# Minibinder variants against a uracil-DNA glycosylase-like domain-containing protein

The target was a uracil-DNA glycosylase-like domain-containing protein.

Target sequence: MARRMREEAFRVEQEQERYAPHVRPINEMVDILRDQDERGWMPHVAPWHGGAEARVLSILRDPGPKTQEGAGSGFLCVENDDPTAELQAQIFEEAGIAPRDVTPWNAYPWYINRSPNAAELQAGAEVLKQLLGLMPKAEVVLLQGNEAQDVWRRLLKTRPEAVRDRTLEVVSTYHPGRQALFVRDPEERARRAQHRIDSYQKVGDALRGRGGQL

Starting binder sequence: MKVSDEDLEFSSEEFFDRFGDKDIDSMFRVLDKFGIKDKDDPKFAVFWREIVEGGLEFELFELLRKLQ

Computed backbone of the complex, before any changes:
């Protein structure tokens, strides 16, 4: 049902459209940035998503292993073969948010095997400024986890011009991975799970013009 | 056989994806026996590496179910 990157036909379609007009500006930016300053590889945004045309910018922590070329899809995509992507696809669908309305991204966009440090999050904020300049239709920023919220705070502090003339609704919640629920108190687990669902609904409401509730 | 830090993190994500609330509760009881506070405890990485490199994921999951 989900995890369409398991399907060869789907992967081939995404590969063929890697530089389609709606994703090309972002994927060309990625081509320039990847492998610079010993930071390593950076996945492209899948053409399944809205790219430069998206109304929602969805920010997690860092690229997961299923975004790697060969071992995974080579893309940021909610159809990747991993449980975090699968949950996102489900909750977006339940909120009435089409994949074309969303561009997936990360606080630290290069592939890394650990939590990004402060310098890395600042580098992520610099890239985020570039990305926002490529997404003139973005209306909502969805921040999922502490690193996503940290990189946004850094952007506002060090590059306020990136948002000065924009009307952006910012929605913050927990990372969609199962690890965010790995806490001792069952009531806290349920609260976190529901908070994620409610946050995606808030994003959907904002797109429908109902997001005036703060 | 050695397992990379990347493969170790991926294996833990796939393993925990199967957990319900009772599995989480049982896992914390197991971690308590090893003096491991939570997933962020440095001892957790050591514990999990031993599980993965020993091929003990199935046995651990069966234990968690028996503890329920």

All structures and binding outcomes here were predicted by computation, and none was measured.

## 1. Leu31 to Gln, Asp32 to Pro

The starting binder was the first template, the best design so far on which a mutant was built. In its second helix, Leu31 lay against target Phe182 and Asp32 formed a salt bridge with target Arg184. Relative to the template, Leu31 to Gln with Asp32 to Pro made a much poorer predicted binder.

No reliable pose emerged. Proline may have disrupted the helix, and polar glutamine may have suited the target's aromatic ring poorly.

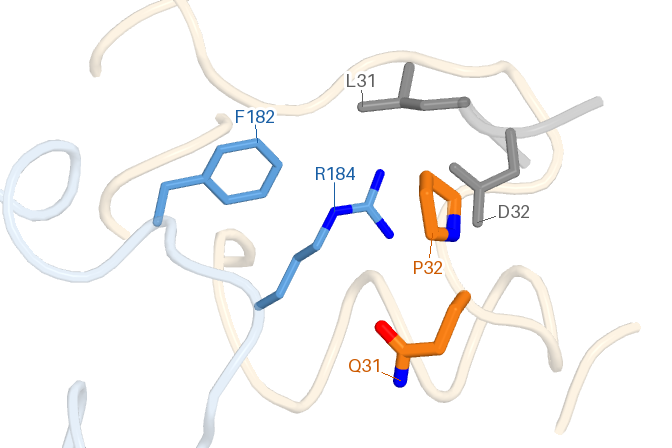
Leu31 to Gln and Asp32 to Pro overlaid on the template's pose near target Phe182 and Arg184, with old side chains gray, new ones orange and target residues blue. In every panel, a dashed line is a polar contact in that particular model; the text goes by what most predictions agree on, which may be fewer bonds.

## 2. Asp21 to Gln, Asp32 to Trp

Binder Asp21 and Asp32 paired with target Arg189 and Arg184, respectively. The mutant with Asp21 to Gln and Asp32 to Trp was predicted to bind worse than the template.

Its position on the target was uncertain. Removing two negative charges opposite arginines was a likely cause.

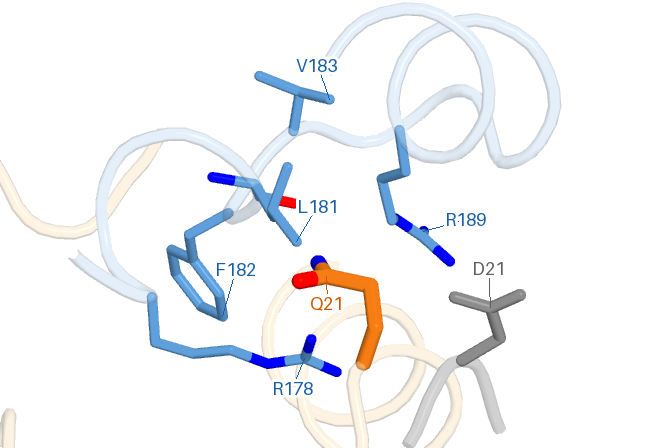
Asp21 to Gln overlaid on the template's pose near target Arg178, Phe182 and Arg189.

## 3. Asp32 to Ala, Ile36 to Ser

Binder Asp32 bridged to target Arg184, which Ile36 in the following binder loop only grazed. Asp32 to Ala with Ile36 to Ser yielded a binder expected to grip far less firmly than the template.

The mutant could not be placed with confidence. Alanine suits helices, so the missing charge seemed a likelier cause than helix damage, although the loop replacement may also have mattered.

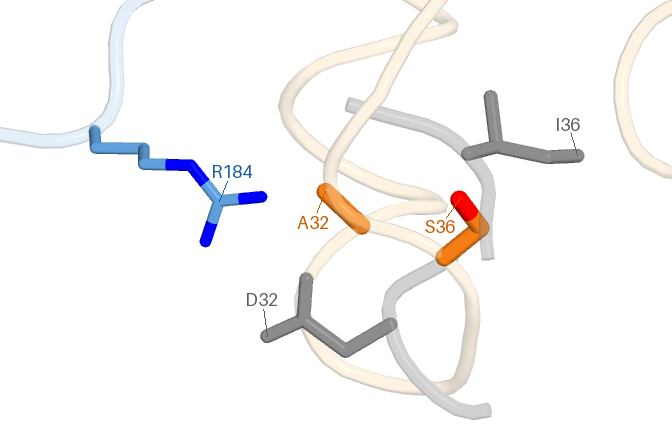
Asp32 to Ala and Ile36 to Ser overlaid on the template's pose beside target Arg184.

## 4. Ile24 to Met, Asp32 to Ser

Binder Ile24 rested against target Phe182 and Arg189, two helical turns from Asp32 and its bridge to target Arg184. Carrying Ile24 to Met and Asp32 to Ser, the binder fell far below the template in predicted binding.

Again there was no dependable pose. Four setbacks involving Asp32 suggested that its salt bridge mattered, though each included a second replacement.

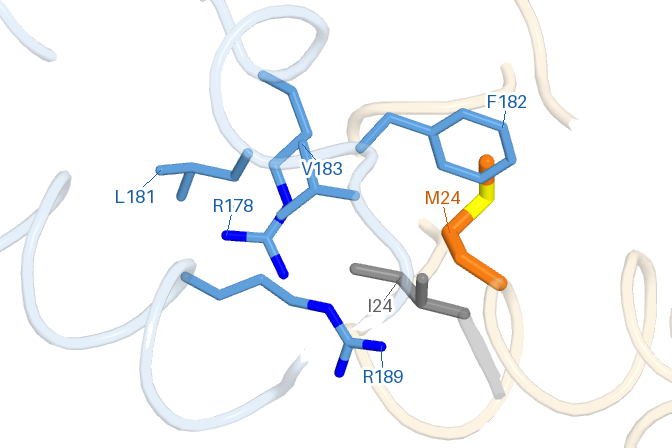
Ile24 to Met overlaid on the template's pose near target Leu181, Phe182 and Arg189.

## 5. Glu6 to Gly, Phe16 to Leu

In the binder's first helix, Glu6 brushed target Asn113, and Phe16 lay against target Gln179 and Phe182. Glu6 to Gly with Phe16 to Leu made a predicted binder about equivalent to the template, which stayed unchanged.

Gly6 had no lasting contact, and Leu16 kept only the one with target Gln179. An aromatic ring at position 16 appeared dispensable in this pairing.

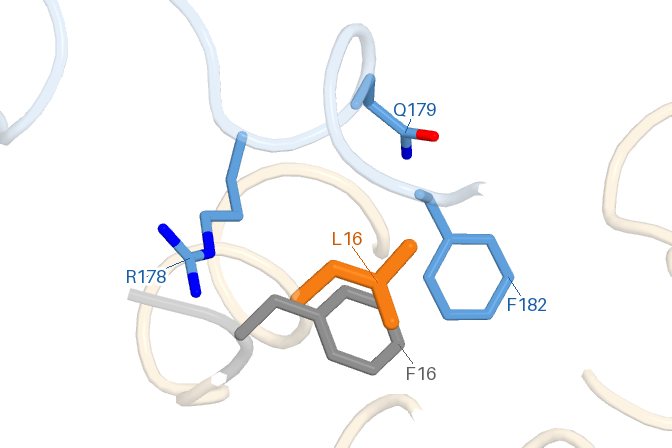
Phe16 to Leu beside target Arg178, Gln179 and Phe182.

## 6. Phe10 to Gly, Asp17 to Pro

Binder Phe10 and Asp17 leaned on target Pro65 and Pro83, respectively. The mutant with Phe10 to Gly and Asp17 to Pro was computed to bind worse than the template.

Neither new residue held a steady contact, and the pose shifted. Binder Phe16 and Lys39 left target Phe182, which binder Phe44 and Trp48 now met, and binder Phe19 lost its backbone hydrogen bond to target Arg178. Glycine and proline both tend to destabilize helices, so either could have unsettled the first helix.

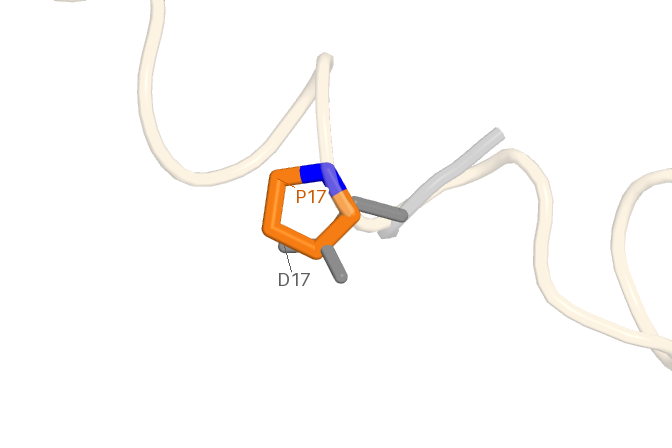
Asp17 to Pro with the template overlaid on the new pose and no target residue near enough to draw.

## 7. Glu6 to Asp, Phe10 to Arg

Binder Glu6 only just reached target Asn113, while Phe10 sat on target Pro65. Glu6 to Asp with Phe10 to Arg yielded a binder predicted to grip more firmly, and it became the template.

Asp6 contacted target Asn113 and formed a salt bridge with target Arg114. Arg10 lay against target Pro65 and Asn113 and paired with target Asp62, despite the like charge of target Arg61 nearby. Either new salt bridge could have explained the gain.

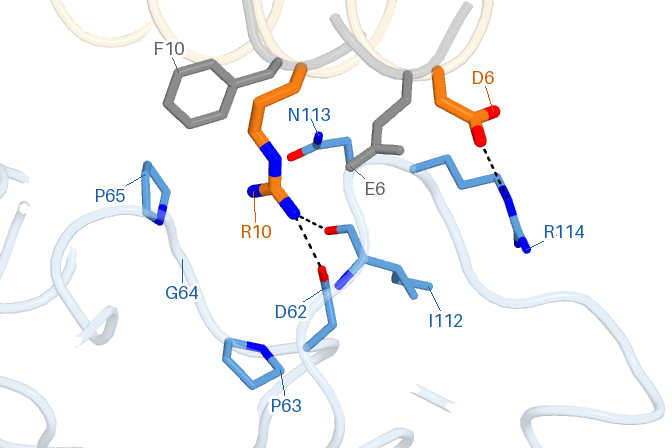
Glu6 to Asp and Phe10 to Arg near target Asp62, Pro65, Asn113 and Arg114, with the old binder overlaid on the new pose.

## 8. Phe16 to Tyr, Phe28 to Tyr

Binder Phe16 touched target Gln179 and Phe182, and binder Phe28 lay across target Phe182, Val183 and Arg184. With Phe16 to Tyr and Phe28 to Tyr, the binder greatly underperformed the template in modelled binding.

No trustworthy pose was obtained. Each replacement added only a hydroxyl, suggesting that at least one site was too tight or too nonpolar to accept it.

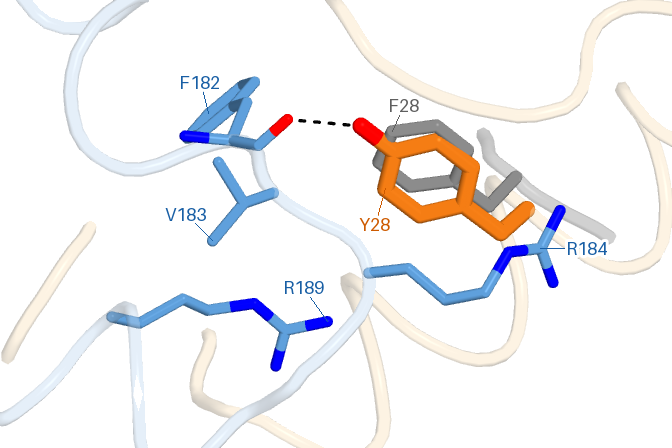
Phe28 to Tyr beside target Phe182, Val183, Arg184 and Arg189.

## 9. Asp6 to Gly, Phe16 to Met

Binder Asp6 touched target Asn113 and bridged to target Arg114, while binder Phe16 met target Gln179 and Phe182. Relative to the template, Asp6 to Gly with Phe16 to Met made a better predicted binder, and both were carried forward.

Gly6 only skimmed the former partners of Asp6, and Met16 rested on target Phe182. These reduced contacts did not explain the gain, though flexible methionine may have fitted more easily.

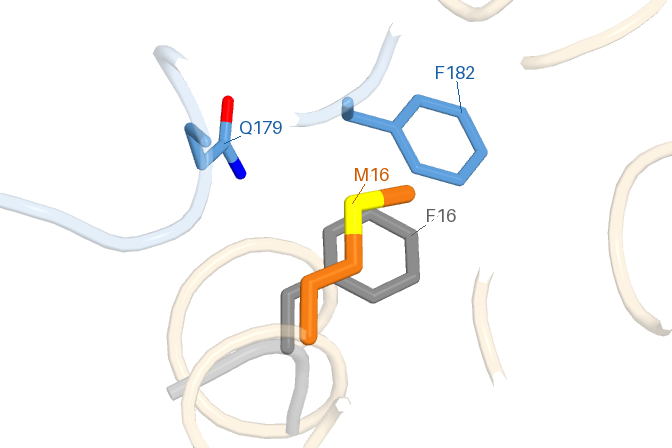
Phe16 to Met beside target Gln179 and Phe182.

## 10. Arg10 to Leu, Met16 to Leu

Binder Arg10 paired with target Asp62, touched target Pro65 and hydrogen-bonded to the backbone of target Ile112. Binder Met16 lay on target Phe182. The mutant with Arg10 to Leu and Met16 to Leu was expected to bind worse than the template.

Leu16 still reached target Phe182, but Leu10 had no stable contact. Binder Asp7 also lost target Asn113, and binder Glu9 lost target Arg114 and Ser115. Since leucine at 16 had been tolerated in mutant 5, losing Arg10 seemed the likelier cause.

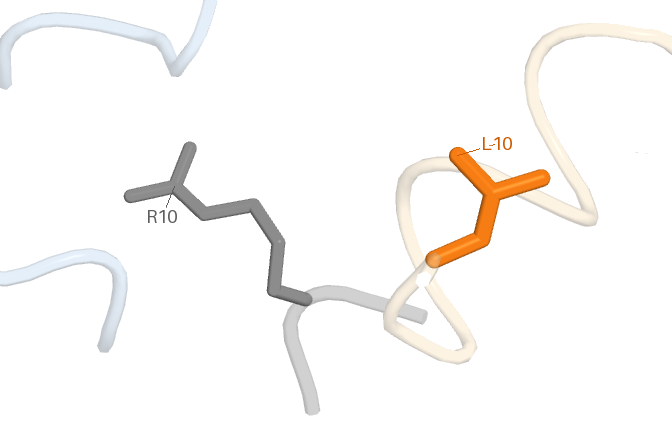
Arg10 to Leu with the template overlaid on the new pose and no target residue near enough to draw.

## 11. Ile24 to Glu, Leu31 to Arg

Binder Ile24 and Leu31 both pressed against target Phe182, and Ile24 also met target Arg189. Ile24 to Glu with Leu31 to Arg yielded a binder computed to grip much less firmly than the template.

Its placement was unreliable. Charged side chains probably made poor substitutes for the nonpolar surface around the target's ring.

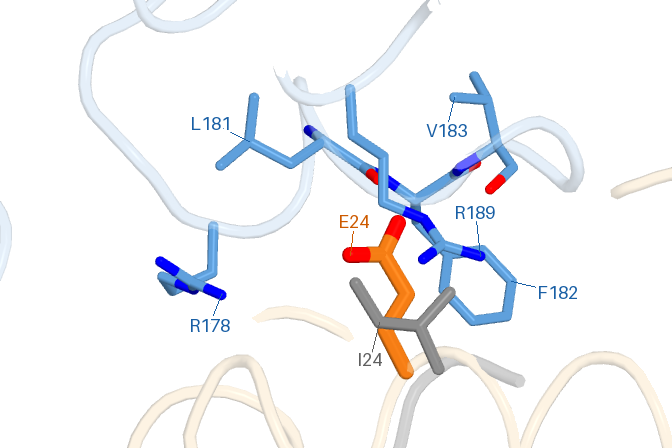
Ile24 to Glu overlaid on the template's pose near target Leu181, Phe182 and Arg189.

## 12. Phe19 to Leu, Gly20 to Ser

In the loop after the binder's first helix, Phe19 touched target Phe182 and made a backbone hydrogen bond to target Arg178, which binder Gly20 grazed. Carrying Phe19 to Leu and Gly20 to Ser, the binder outperformed the template in predicted binding and took its place.

Both positions kept their contacts. Binder Met16 gained target Gln179, while binder Asp21 lost its bridge to target Arg189. The smaller leucine may have let neighbouring side chains settle, but serine's contribution could not be separated.

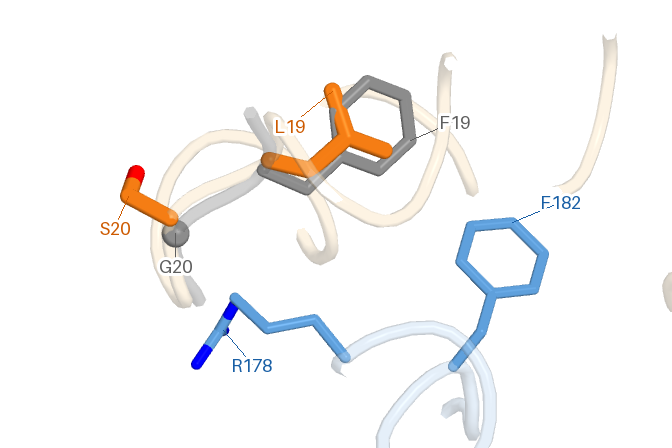
Phe19 to Leu and Gly20 to Ser beside target Arg178 and Phe182.

## 13. Leu19 to Gly, Phe28 to His

Binder Leu19 and Phe28 both bordered target Phe182, with Phe28 extending to target Val183 and Arg184. Relative to the template, Leu19 to Gly with Phe28 to His made a far poorer predicted binder.

Gly19 retained the backbone bond to target Arg178, but both it and binder Leu31 lost target Phe182. His28 touched the same residues as before. A missing side chain and a more polar ring probably weakened the hydrophobic cluster.

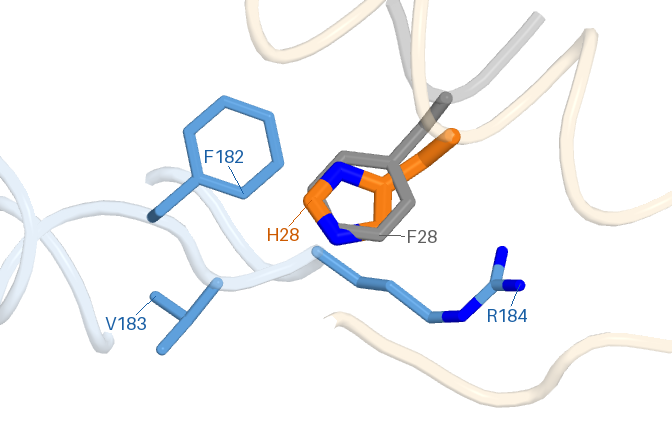
Phe28 to His beside target Phe182, Val183 and Arg184.

## 14. Asp17 to Tyr, Leu19 to Gln

Binder Asp17 touched target Pro83 and hydrogen-bonded to the backbone of target Arg178, while binder Leu19 met target Phe182. The mutant with Asp17 to Tyr and Leu19 to Gln was predicted to bind much worse than the template.

Tyr17 stayed on target Pro83 without the hydrogen bond. Gln19 kept only its backbone bond to target Arg178, and binder Met16 lost target Gln179. Lost polar bonding and lost nonpolar packing may both have contributed.

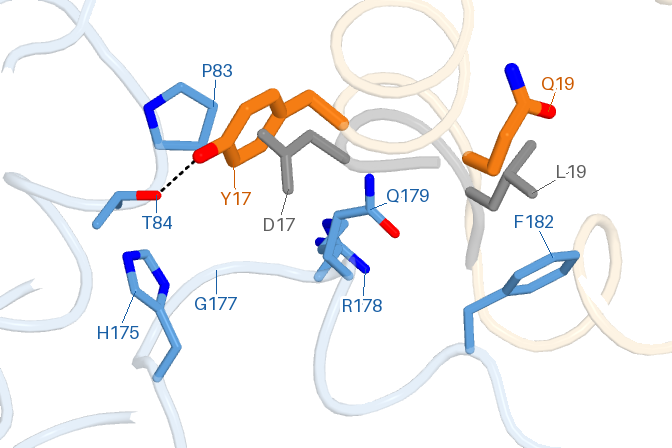
Asp17 to Tyr and Leu19 to Gln near target Pro83, Arg178, Gln179 and Phe182.

## 15. Asp7 to Glu, Glu13 to Leu

In the binder's first helix, Asp7 hydrogen-bonded to target Asn113 and Glu13 paired with target Arg61. Asp7 to Glu with Glu13 to Leu yielded a binder expected to grip more firmly, which became the template.

Glu7 hardly reached target Asn113, and Leu13 lay against target Gln179. Binder Asp17 gained hydrogen bonds to target Thr84 and to the side chain and backbone of target Gln179. Leucine may have seated the helix better for these bonds, though neither replacement was tried alone.

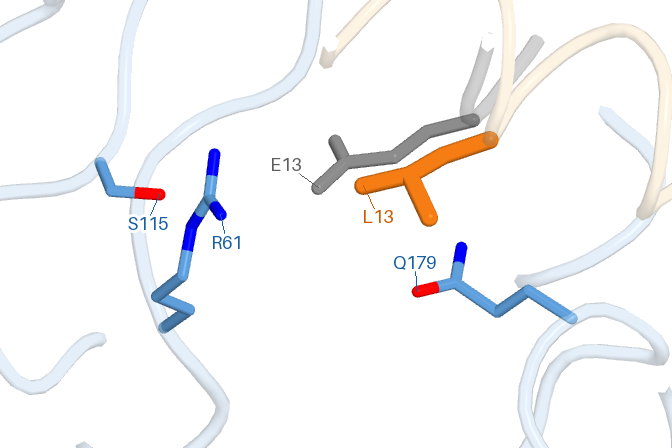
Glu13 to Leu beside target Arg61, Ser115 and Gln179.

## 16. Met27 to Thr, Lys39 to Val

Binder Met27, in the second helix, and Lys39, in the following loop, both touched target Phe182. With Met27 to Thr and Lys39 to Val, the binder underperformed the template in computed binding.

Both new residues still met target Phe182, and binder Glu9 gained target Arg114, but binder Asp17 lost its hydrogen bonds to target Thr84 and Gln179. The shorter, branched side chains may have altered how the binder sat.

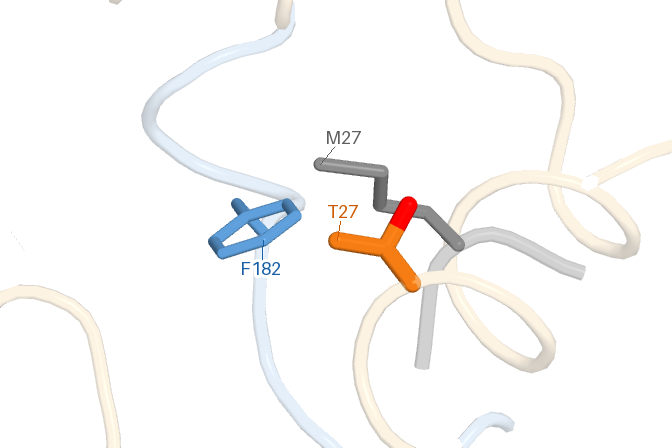
Met27 to Thr beside target Phe182.

## The best design and what the predictions favored

Mutant 15 was the best overall, with a confidently modelled interface and far better predicted binding than the start. It carried Glu6 to Gly, Asp7 to Glu, Phe10 to Arg, Glu13 to Leu, Phe16 to Met, Phe19 to Leu and Gly20 to Ser.

Final binder sequence: MKVSDGELERSSLEFMDRLSDKDIDSMFRVLDKFGIKDKDDPKFAVFWREIVEGGLEFELFELLRKLQ

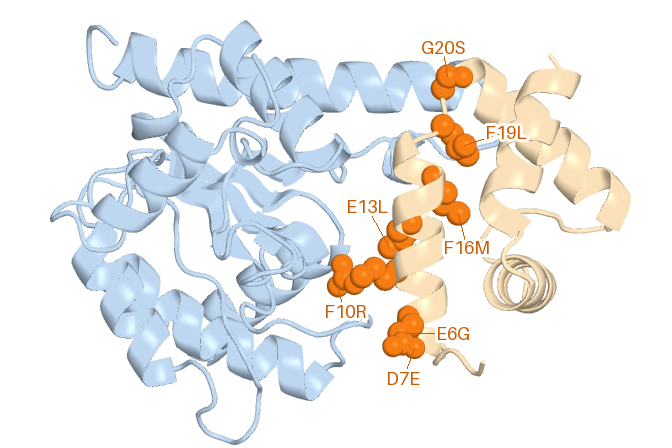
The final complex, with the target pale blue, the binder pale orange and side chains that differ from the start as orange spheres.

Because replacements came in pairs, preferences at single positions remained inferences. The predictions favored a hydrophobic pocket around target Phe182, built from binder Met16, Leu19, Ile24, Met27, Phe28 and Leu31, with Lys39 alongside. Around it they favored acidic side chains: binder Asp21, Asp25 and Asp32 ended up paired with target Arg178, Arg189 and Arg184, respectively.

Along the binder's first helix, the favored arrangement placed Glu9 against target Arg61, Arg10 against target Asp62 and nonpolar Leu13 on target Gln179. Binder Asp17 supplied hydrogen bonds to target Thr84, Arg178 and Gln179.

The predictions argued against proline in either interface helix, removal of Asp32 or Arg10, and more polar or much smaller side chains in the pocket around target Phe182.